# Minibinder design against a Paracoccaceae MarR family transcriptional regulator

Target sequence: MSVSQVPATDPFHDDPDPETGYNRLWINLLRVQRSTMARVARELRAHGIGDPLWSEILVQLDRAGEAGIVMSELEQRLMCPQYSLSRHIARMEELGYVRGAGAKGPGRAKKVTLTPEGRAKMDEIDPIFSHIMQQEFSTRLSTEEAYDMVRYLIRLYP

Starting binder: MRRYRALFFFLESLLFERYLYLKEYVESNGGDSKEVLEKFKKAMQDLTDYFDENSKDSKDFLALI

Predicted complex (target, then binder):
């Protein structure tokens, strides 16, 4: 094995074998992903978005426009089970973000539309993601370092 | 047209998680997950169009799966 140059700031110079490096990679990928997602969920809750799925629902309803979208189509676009989607829609309607038009007659599906309050909420939360990206990554890594990491991560795609 | 946004990539990640769950569910029950993949790819294309996002990264990833 060739000896790498080990400056005083290298916390890994005493690692006993290459398996340690792969274990460090695995756990630190999990740590970063989980802490970032917890941060996102906390910020969304502070802004009245009770679940990250609501962000997707808002986007799909904005995409659908004033015509709105029936629940079965929304379920398919989100790849989300109807029982889960119905619960989220009910909560969002209670908060005034969406409006469900009750189906009249047998077999008609509930149609959901975005309210002005829901659109304002969507615009309110958009900057949150850019802010988190800056705090989690751009203040801690150079652009060159970020792209180096991306190049390595792409090798790990399934 | 919407500008490039970190929100796009966040929503992509949520959709991918559900794709992975559905794929594993179908395959674990002896099924073929091709229809799930096609639904995911269509949902991703719709999301890309909405945000006017021309991310090479997302396109390259989709070509690998």

All structures and outcomes here are model predictions, and none has been tested by experiment.

## Round 1

With serine in place of Tyr4 and proline in place of Ala6, near the start of helix 1, the binder outperforms the starting design in silico. Tyr4 has no stable contact, whereas Ser4 hydrogen-bonds to target Asp126 through both side chain and backbone. Pro6 keeps alanine's contact with target Phe129 and adds Ser130 and Met133. Serine and proline both suit the beginning of a helix, and either may be responsible. The pair becomes part of the running best.

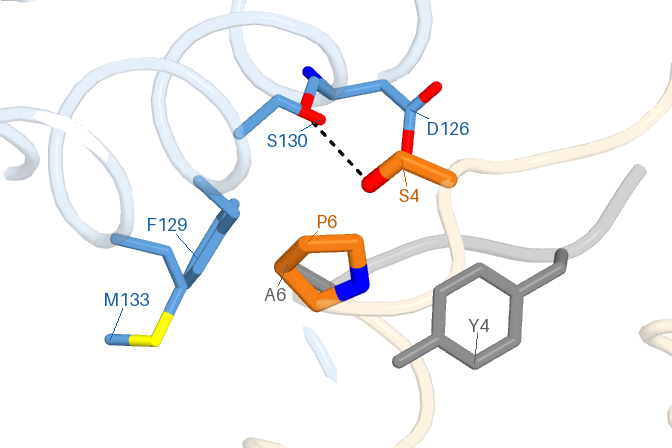
Ser4 and Pro6 with target Asp126, Phe129, Ser130 and Met133, showing old side chains in gray, new ones in orange and target residues in blue. Here and below, any dashes link polar atoms that lie close in one sampled model; some don't hold up in repeat predictions, and the text doesn't count them.

## Round 2

Isoleucine in place of Leu14 (helix 1) and threonine in place of Lys39 (helix 2) leave the design about level with the running best. Leu14 rests against target Pro52 and Glu56, while Ile14 only grazes these and nearby Met37 and Leu53. Thr39 meets target Met79 as lysine does. Elsewhere, binder Asp46 gains a salt bridge to target Arg77 and binder Pro6 loses target Met133, so small gains and losses may cancel. Neither mutation is kept.

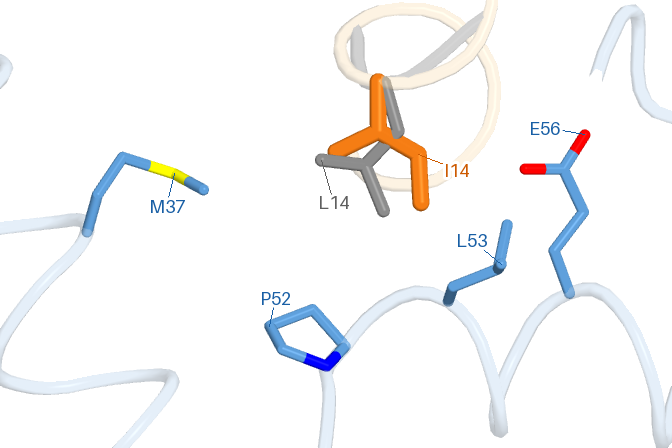
Isoleucine in place of Leu14, with target Met37, Pro52, Leu53 and Glu56.

## Round 3

Tyrosine in place of Arg3 (N-terminal loop), together with methionine in place of Leu7 (helix 1), outperforms the running best in silico. Tyr3 trades arginine's salt bridge to target Asp123 for a hydrogen bond, and lies against that residue as well as Met122 and Asp126. Met7 touches target Asp126 and Phe129, just as leucine does. A ring that offers both packing surface and a hydroxyl plausibly suits this partly acidic patch, though its effect cannot be separated from methionine's. Both are carried forward.

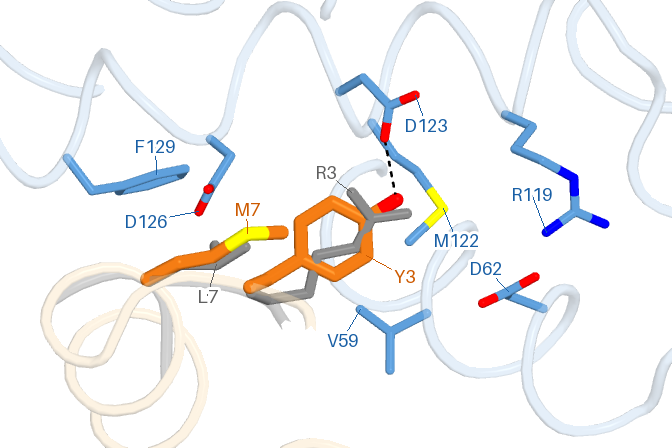
Tyr3 and Met7, with target residues including Met122, Asp123, Asp126 and Phe129.

## Round 4

Helix 1 takes tyrosine in place of Phe10 and glycine in place of Arg18, and the design underperforms in silico by a wide margin. It has no reliable predicted placement on the target. In the running best, Phe10 sits among target Met37, Val40, Pro52 and Phe129, a nonpolar pocket that may not tolerate a hydroxyl. Arg18 forms a salt bridge with target Glu56 and a hydrogen bond to the Leu78 backbone. Glycine can supply neither and tends to destabilize helices, so both mutations are suspects. Both are dropped.

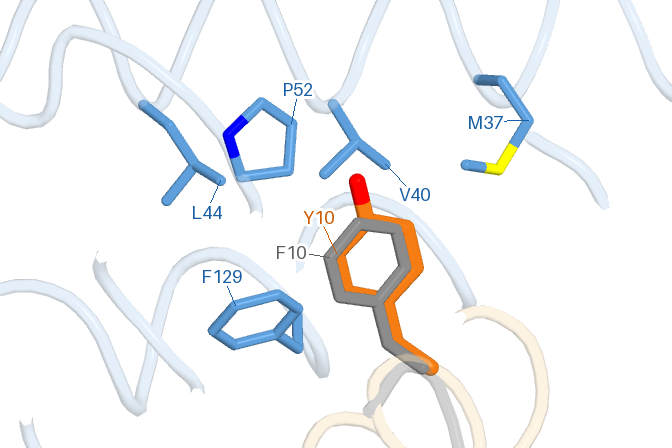
Tyrosine in place of Phe10, overlaid on the earlier pose, with target Met37, Val40, Leu44, Pro52 and Phe129.

## Round 5

A variant with arginine in place of Tyr50 (helix 2) and isoleucine in place of Phe61 (helix 3) underperforms in silico. Tyr50 covers target Val59, Asp62 and Arg63 and hydrogen-bonds to Asp62, while Phe61 leans on target Tyr157. Neither replacement holds a stable contact, and binder Tyr3 also leaves target Asp123 and Asp126. The loss of aromatic packing at either site could explain the decline. The running best stands.

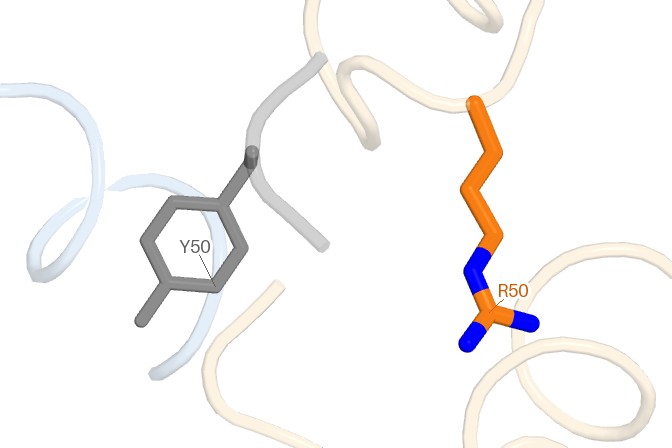
Arginine in place of Tyr50, with the old binder overlaid on the new pose and no target residue near enough to draw.

## Round 6

Glutamine in place of Leu14 (helix 1) and proline in place of the C-terminal Ile65 give a design that underperforms in silico. Gln14 merely brushes target Met37 and Glu56, giving up leucine's packing on Pro52, which suggests that a polar amide fits poorly here. Position 65 touches the target's C-terminal end only faintly with either residue, but binder Phe61 loses target Tyr157, so proline may share the cost. Neither is adopted.

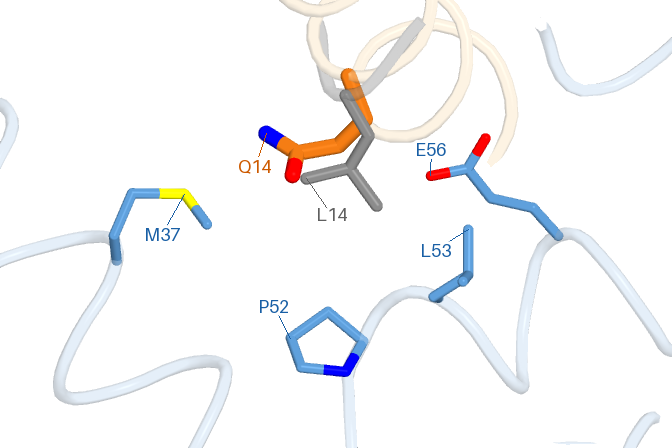
Glutamine in place of Leu14, with target Met37, Pro52, Leu53 and Glu56.

## Round 7

Putting isoleucine in place of both Leu22 (helix 1) and Asp46 (helix 2) makes no clear difference in silico. Ile22 preserves the contact with target Met79. Ile46 gives up the salt bridge to target Arg63 but lies against both Arg63 and Arg77, whose long side chains offer nonpolar surface. That packing may offset the lost charge pair. The running best is unchanged.

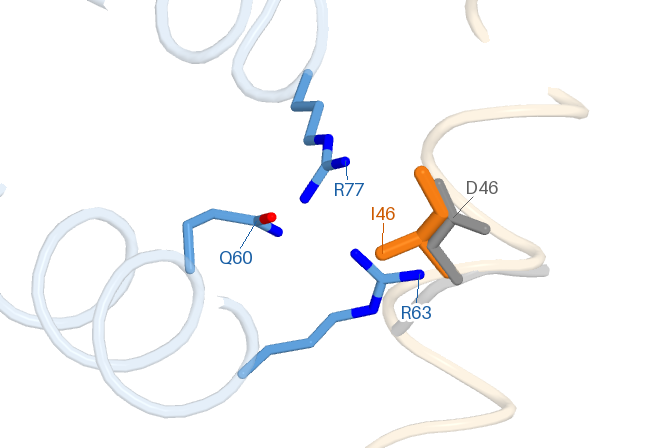
Isoleucine in place of Asp46, with target Gln60, Arg63 and Arg77.

## Round 8

With aspartate in place of Leu11 (helix 1) and phenylalanine in place of Tyr50 (helix 2), the binder severely underperforms in silico. The model cannot position it with confidence. Leu11 normally nestles against target Ser55, Glu56 and Val59, so aspartate would put a poorly solvated negative charge beside a glutamate. Phe50 would lack the hydroxyl that bonds to target Asp62. The charge seems the harsher change, although this round alone cannot show it. Both are discarded.

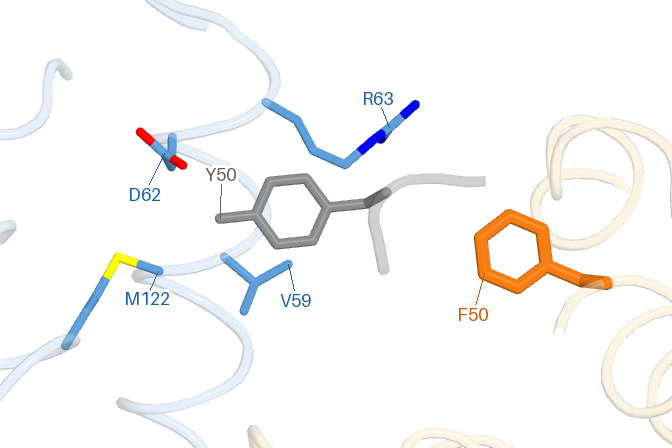
Phenylalanine in place of Tyr50, overlaid on the earlier pose, with target Val59, Asp62, Arg63 and Met122.

## Round 9

The N-terminal loop receives proline in place of Arg2 and tryptophan in place of Tyr3, and the result underperforms in silico. Arg2 forms a salt bridge with target Asp62, despite lying near the like-charged Arg119, whereas Pro2 makes no lasting contact. Trp3 retains tyrosine's packing and extends it to target Arg119, but loses the hydrogen bond to Asp123. The extra surface apparently does not repay the lost polar interactions. The running best stays.

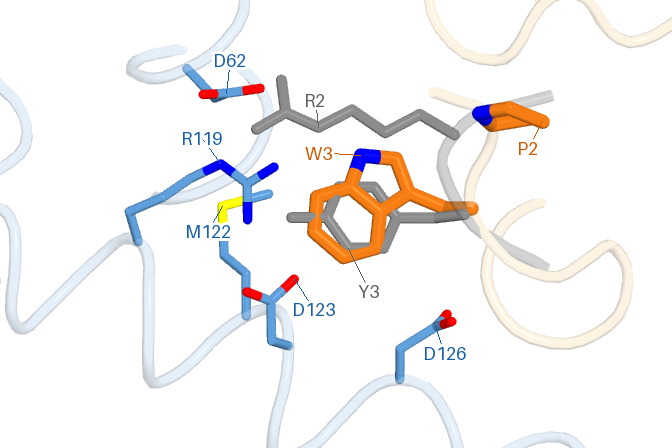
Pro2 and Trp3, with target Asp62, Arg119, Met122, Asp123 and Asp126.

## Round 10

Glutamine in place of Phe10 (helix 1), paired with lysine in place of Leu64 (helix 3), greatly underperforms in silico. No dependable pose emerges. Glutamine would bring a polar group into the nonpolar pocket around target Met37, Val40, Pro52 and Phe129, and lysine replaces a leucine that rests on target Tyr157. The parallel with round 4 suggests that the pocket dislikes polar groups, though each round includes another mutation. Neither change is retained.

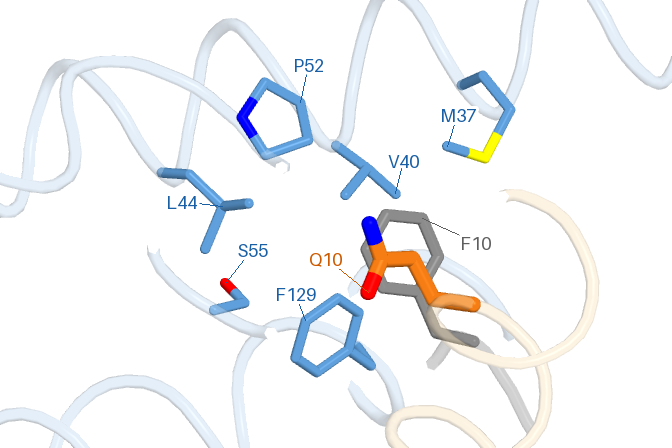
Glutamine in place of Phe10, with target residues including Met37, Val40, Pro52 and Phe129.

## Round 11

With phenylalanine in place of both Tyr50 (helix 2) and Leu64 (helix 3), the design underperforms in silico. Phe50 still covers target Val59, Asp62 and Arg63, but cannot hydrogen-bond to Asp62. Phe64 keeps target Tyr157 and adds Pro158, while binder Tyr3, Pro6 and Lys39 each lose some contact. The missing hydroxyl is a plausible cause. Because Phe50 allows a pose here, Asp11 becomes the likelier source of the collapse in round 8. Both phenylalanines are set aside.

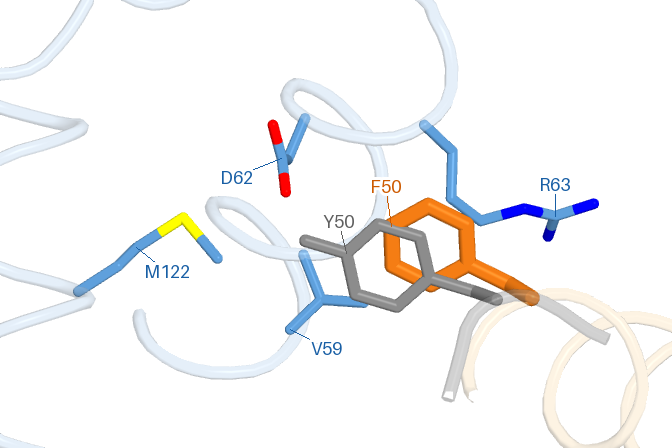
Phenylalanine in place of Tyr50, with target Val59, Asp62, Arg63 and Met122.

## Round 12

Isoleucine in place of Leu14 (helix 1), now with alanine in place of Asp57 (helix 3), roughly matches the running best in silico. This time Ile14 reproduces leucine's packing on target Pro52 and Glu56, and neither residue at position 57 engages the target steadily. Together with round 2, this suggests that either branched nonpolar side chain serves at position 14. Nothing is carried forward.

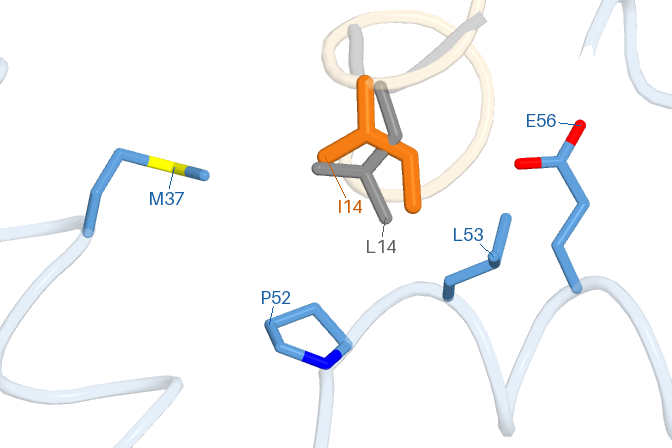
Isoleucine in place of Leu14, beside target Met37, Pro52, Leu53 and Glu56.

## Round 13

The design holds about even with tyrosine in place of Leu15 (helix 1) and methionine in place of Leu47 (helix 2). Leu15 contacts target Met79. Tyr15 instead lies on target Glu56 and Leu78 and hydrogen-bonds to Gln60 and the Arg77 backbone. Binder Tyr19 also loses target Met79, and Met47 lacks leucine's faint touch on target Val59. The new hydrogen bonds may only replace the lost packing, and the running best remains.

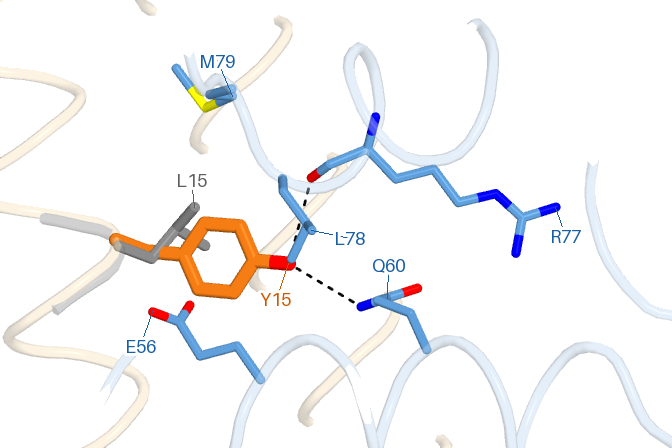
Tyrosine in place of Leu15, with target Glu56, Gln60, Arg77, Leu78 and Met79.

## Round 14

Glutamine in place of Lys39 (helix 2) and glutamate in place of Asp57 (helix 3) produce a binder that outperforms the running best in silico. In that design, Lys39 hydrogen-bonds to target Gln76. Gln39 bonds to both its side chain and its backbone and also rests on target Met79, as suits an amide that can donate and accept. Glu57 just reaches target Tyr157, and binder Arg2 gains a salt bridge to target Asp123. The contacts point toward Gln39, though it is not tested alone. Both mutations are kept.

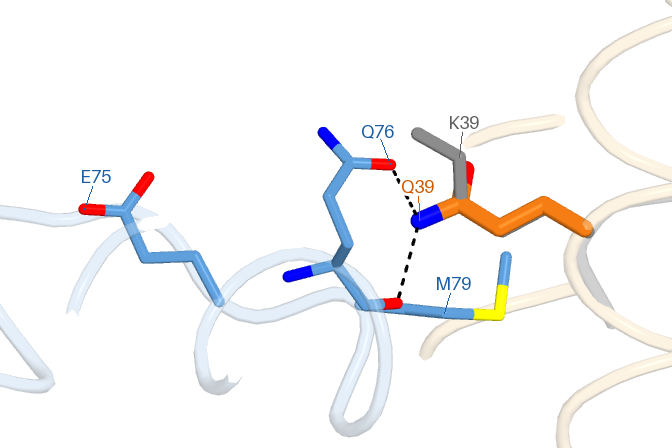
Glutamine in place of Lys39, with target Glu75, Gln76 and Met79.

## Round 15

With glutamate in place of Tyr21 (helix 1) and alanine in place of Asp60 (helix 3), the variant underperforms in silico. Neither position contacts the target consistently, before or after. Binder Arg2 loses its salt bridge to target Asp123 and binder Leu15 picks up target Leu78, but these shifts do not clearly explain the result. The mutations are not kept.

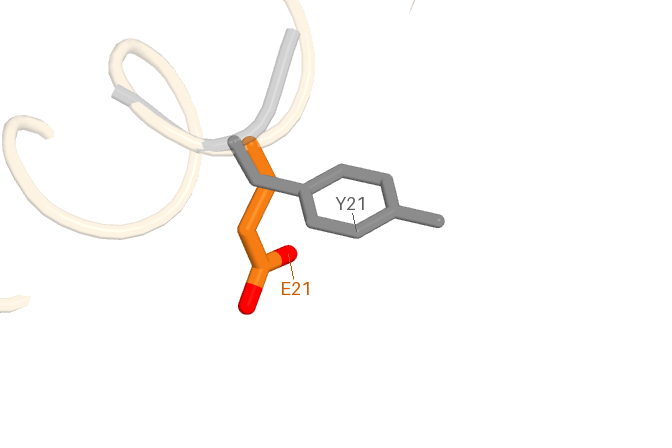
Glutamate in place of Tyr21, with no target residue near enough to draw.

## Round 16

Helix 2 takes histidine in place of Tyr50 and arginine in place of Phe51, and the design underperforms heavily in silico. Both original rings lie on target Val59, with Tyr50 also engaging Asp62 and Arg63, and neither replacement keeps a stable contact. Binder Asp46 loses its packing on target Arg63, and binder Tyr3 moves from target Asp123 to Asp62. Removing the nonpolar cover over target Val59 probably unsettles this side of the interface. The running best is retained.

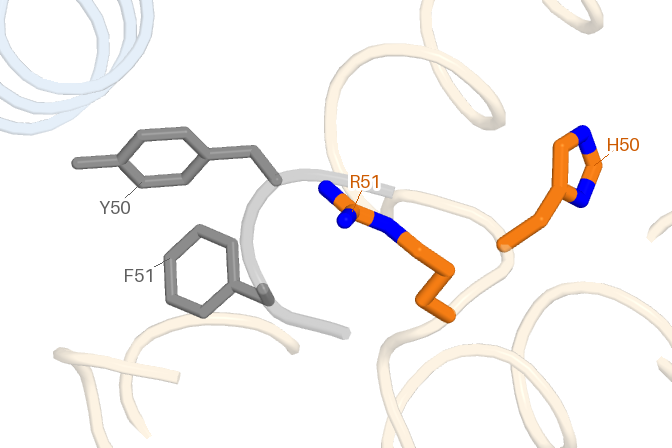
His50 and Arg51, with the old binder overlaid on the new pose and no target residue near enough to draw.

## Round 17

Tryptophan in place of Arg2 (N-terminal loop), combined with glutamate in place of Leu11 (helix 1), sharply underperforms in silico. The binder's placement becomes uncertain. Tryptophan cannot form Arg2's salt bridge to target Asp123, and Glu11 would crowd a negative charge against target Glu56 and Val59. Since the pose survives losing Arg2 in round 9 but vanishes with both acidic replacements of Leu11, glutamate is the likelier cause. Neither mutation is adopted.

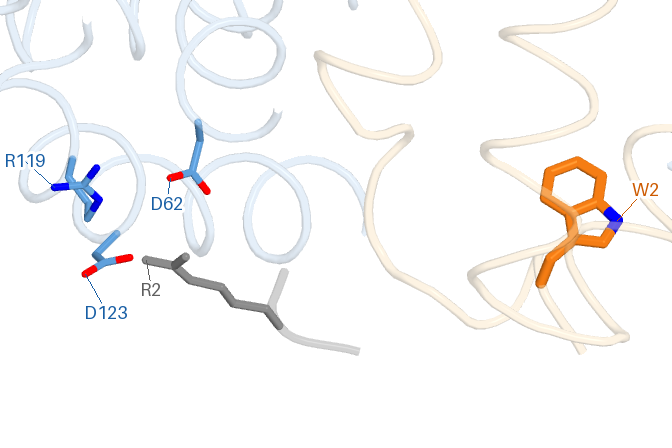
Tryptophan in place of Arg2, overlaid on the earlier pose, with target Asp62, Arg119 and Asp123.

## Final design

The best design overall comes from round 14 and carries Tyr3, Ser4, Pro6, Met7, Gln39 and Glu57. It far outperforms the starting binder in silico, and its interface is predicted with confidence.

Final binder: MRYSRPMFFFLESLLFERYLYLKEYVESNGGDSKEVLEQFKKAMQDLTDYFDENSKESKDFLALI

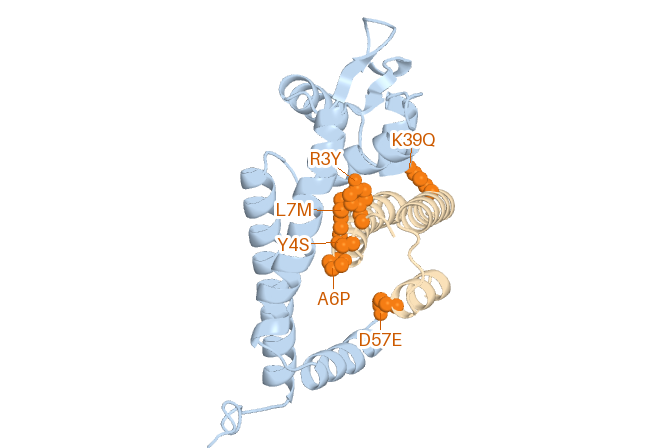
The final complex, with the target pale blue, the binder pale orange and side chains that differ from the start shown as orange spheres.

## What the predictions favor

The predictions favor a nonpolar core on binder helix 1: phenylalanine at 10 in the pocket of target Met37, Val40, Pro52 and Phe129, leucine at 11 against target Val59, and leucine or isoleucine at 14 on target Pro52. Binder Arg18 pairs with target Glu56, while binder Leu15, Tyr19, Leu22 and Phe40 surround target Met79. On helix 2, aromatic rings at 50 and 51 cover target Val59, preferably with a tyrosine at 50 to hydrogen-bond to target Asp62.

At the edges, the favored designs place hydrogen-bonding side chains beside polar partners: binder Tyr3 with target Asp123, binder Ser4 with target Asp126, and binder Gln39 with target Gln76. Binder Pro6 and Met7 add packing on target Phe129.

The predictions argue against acidic residues at binder position 11, polar groups at 10 and 14, and polar or charged replacements for the rings at 50 and 51. Every mutation is tested as part of a pair, so these preferences are inferences, best supported where several rounds agree.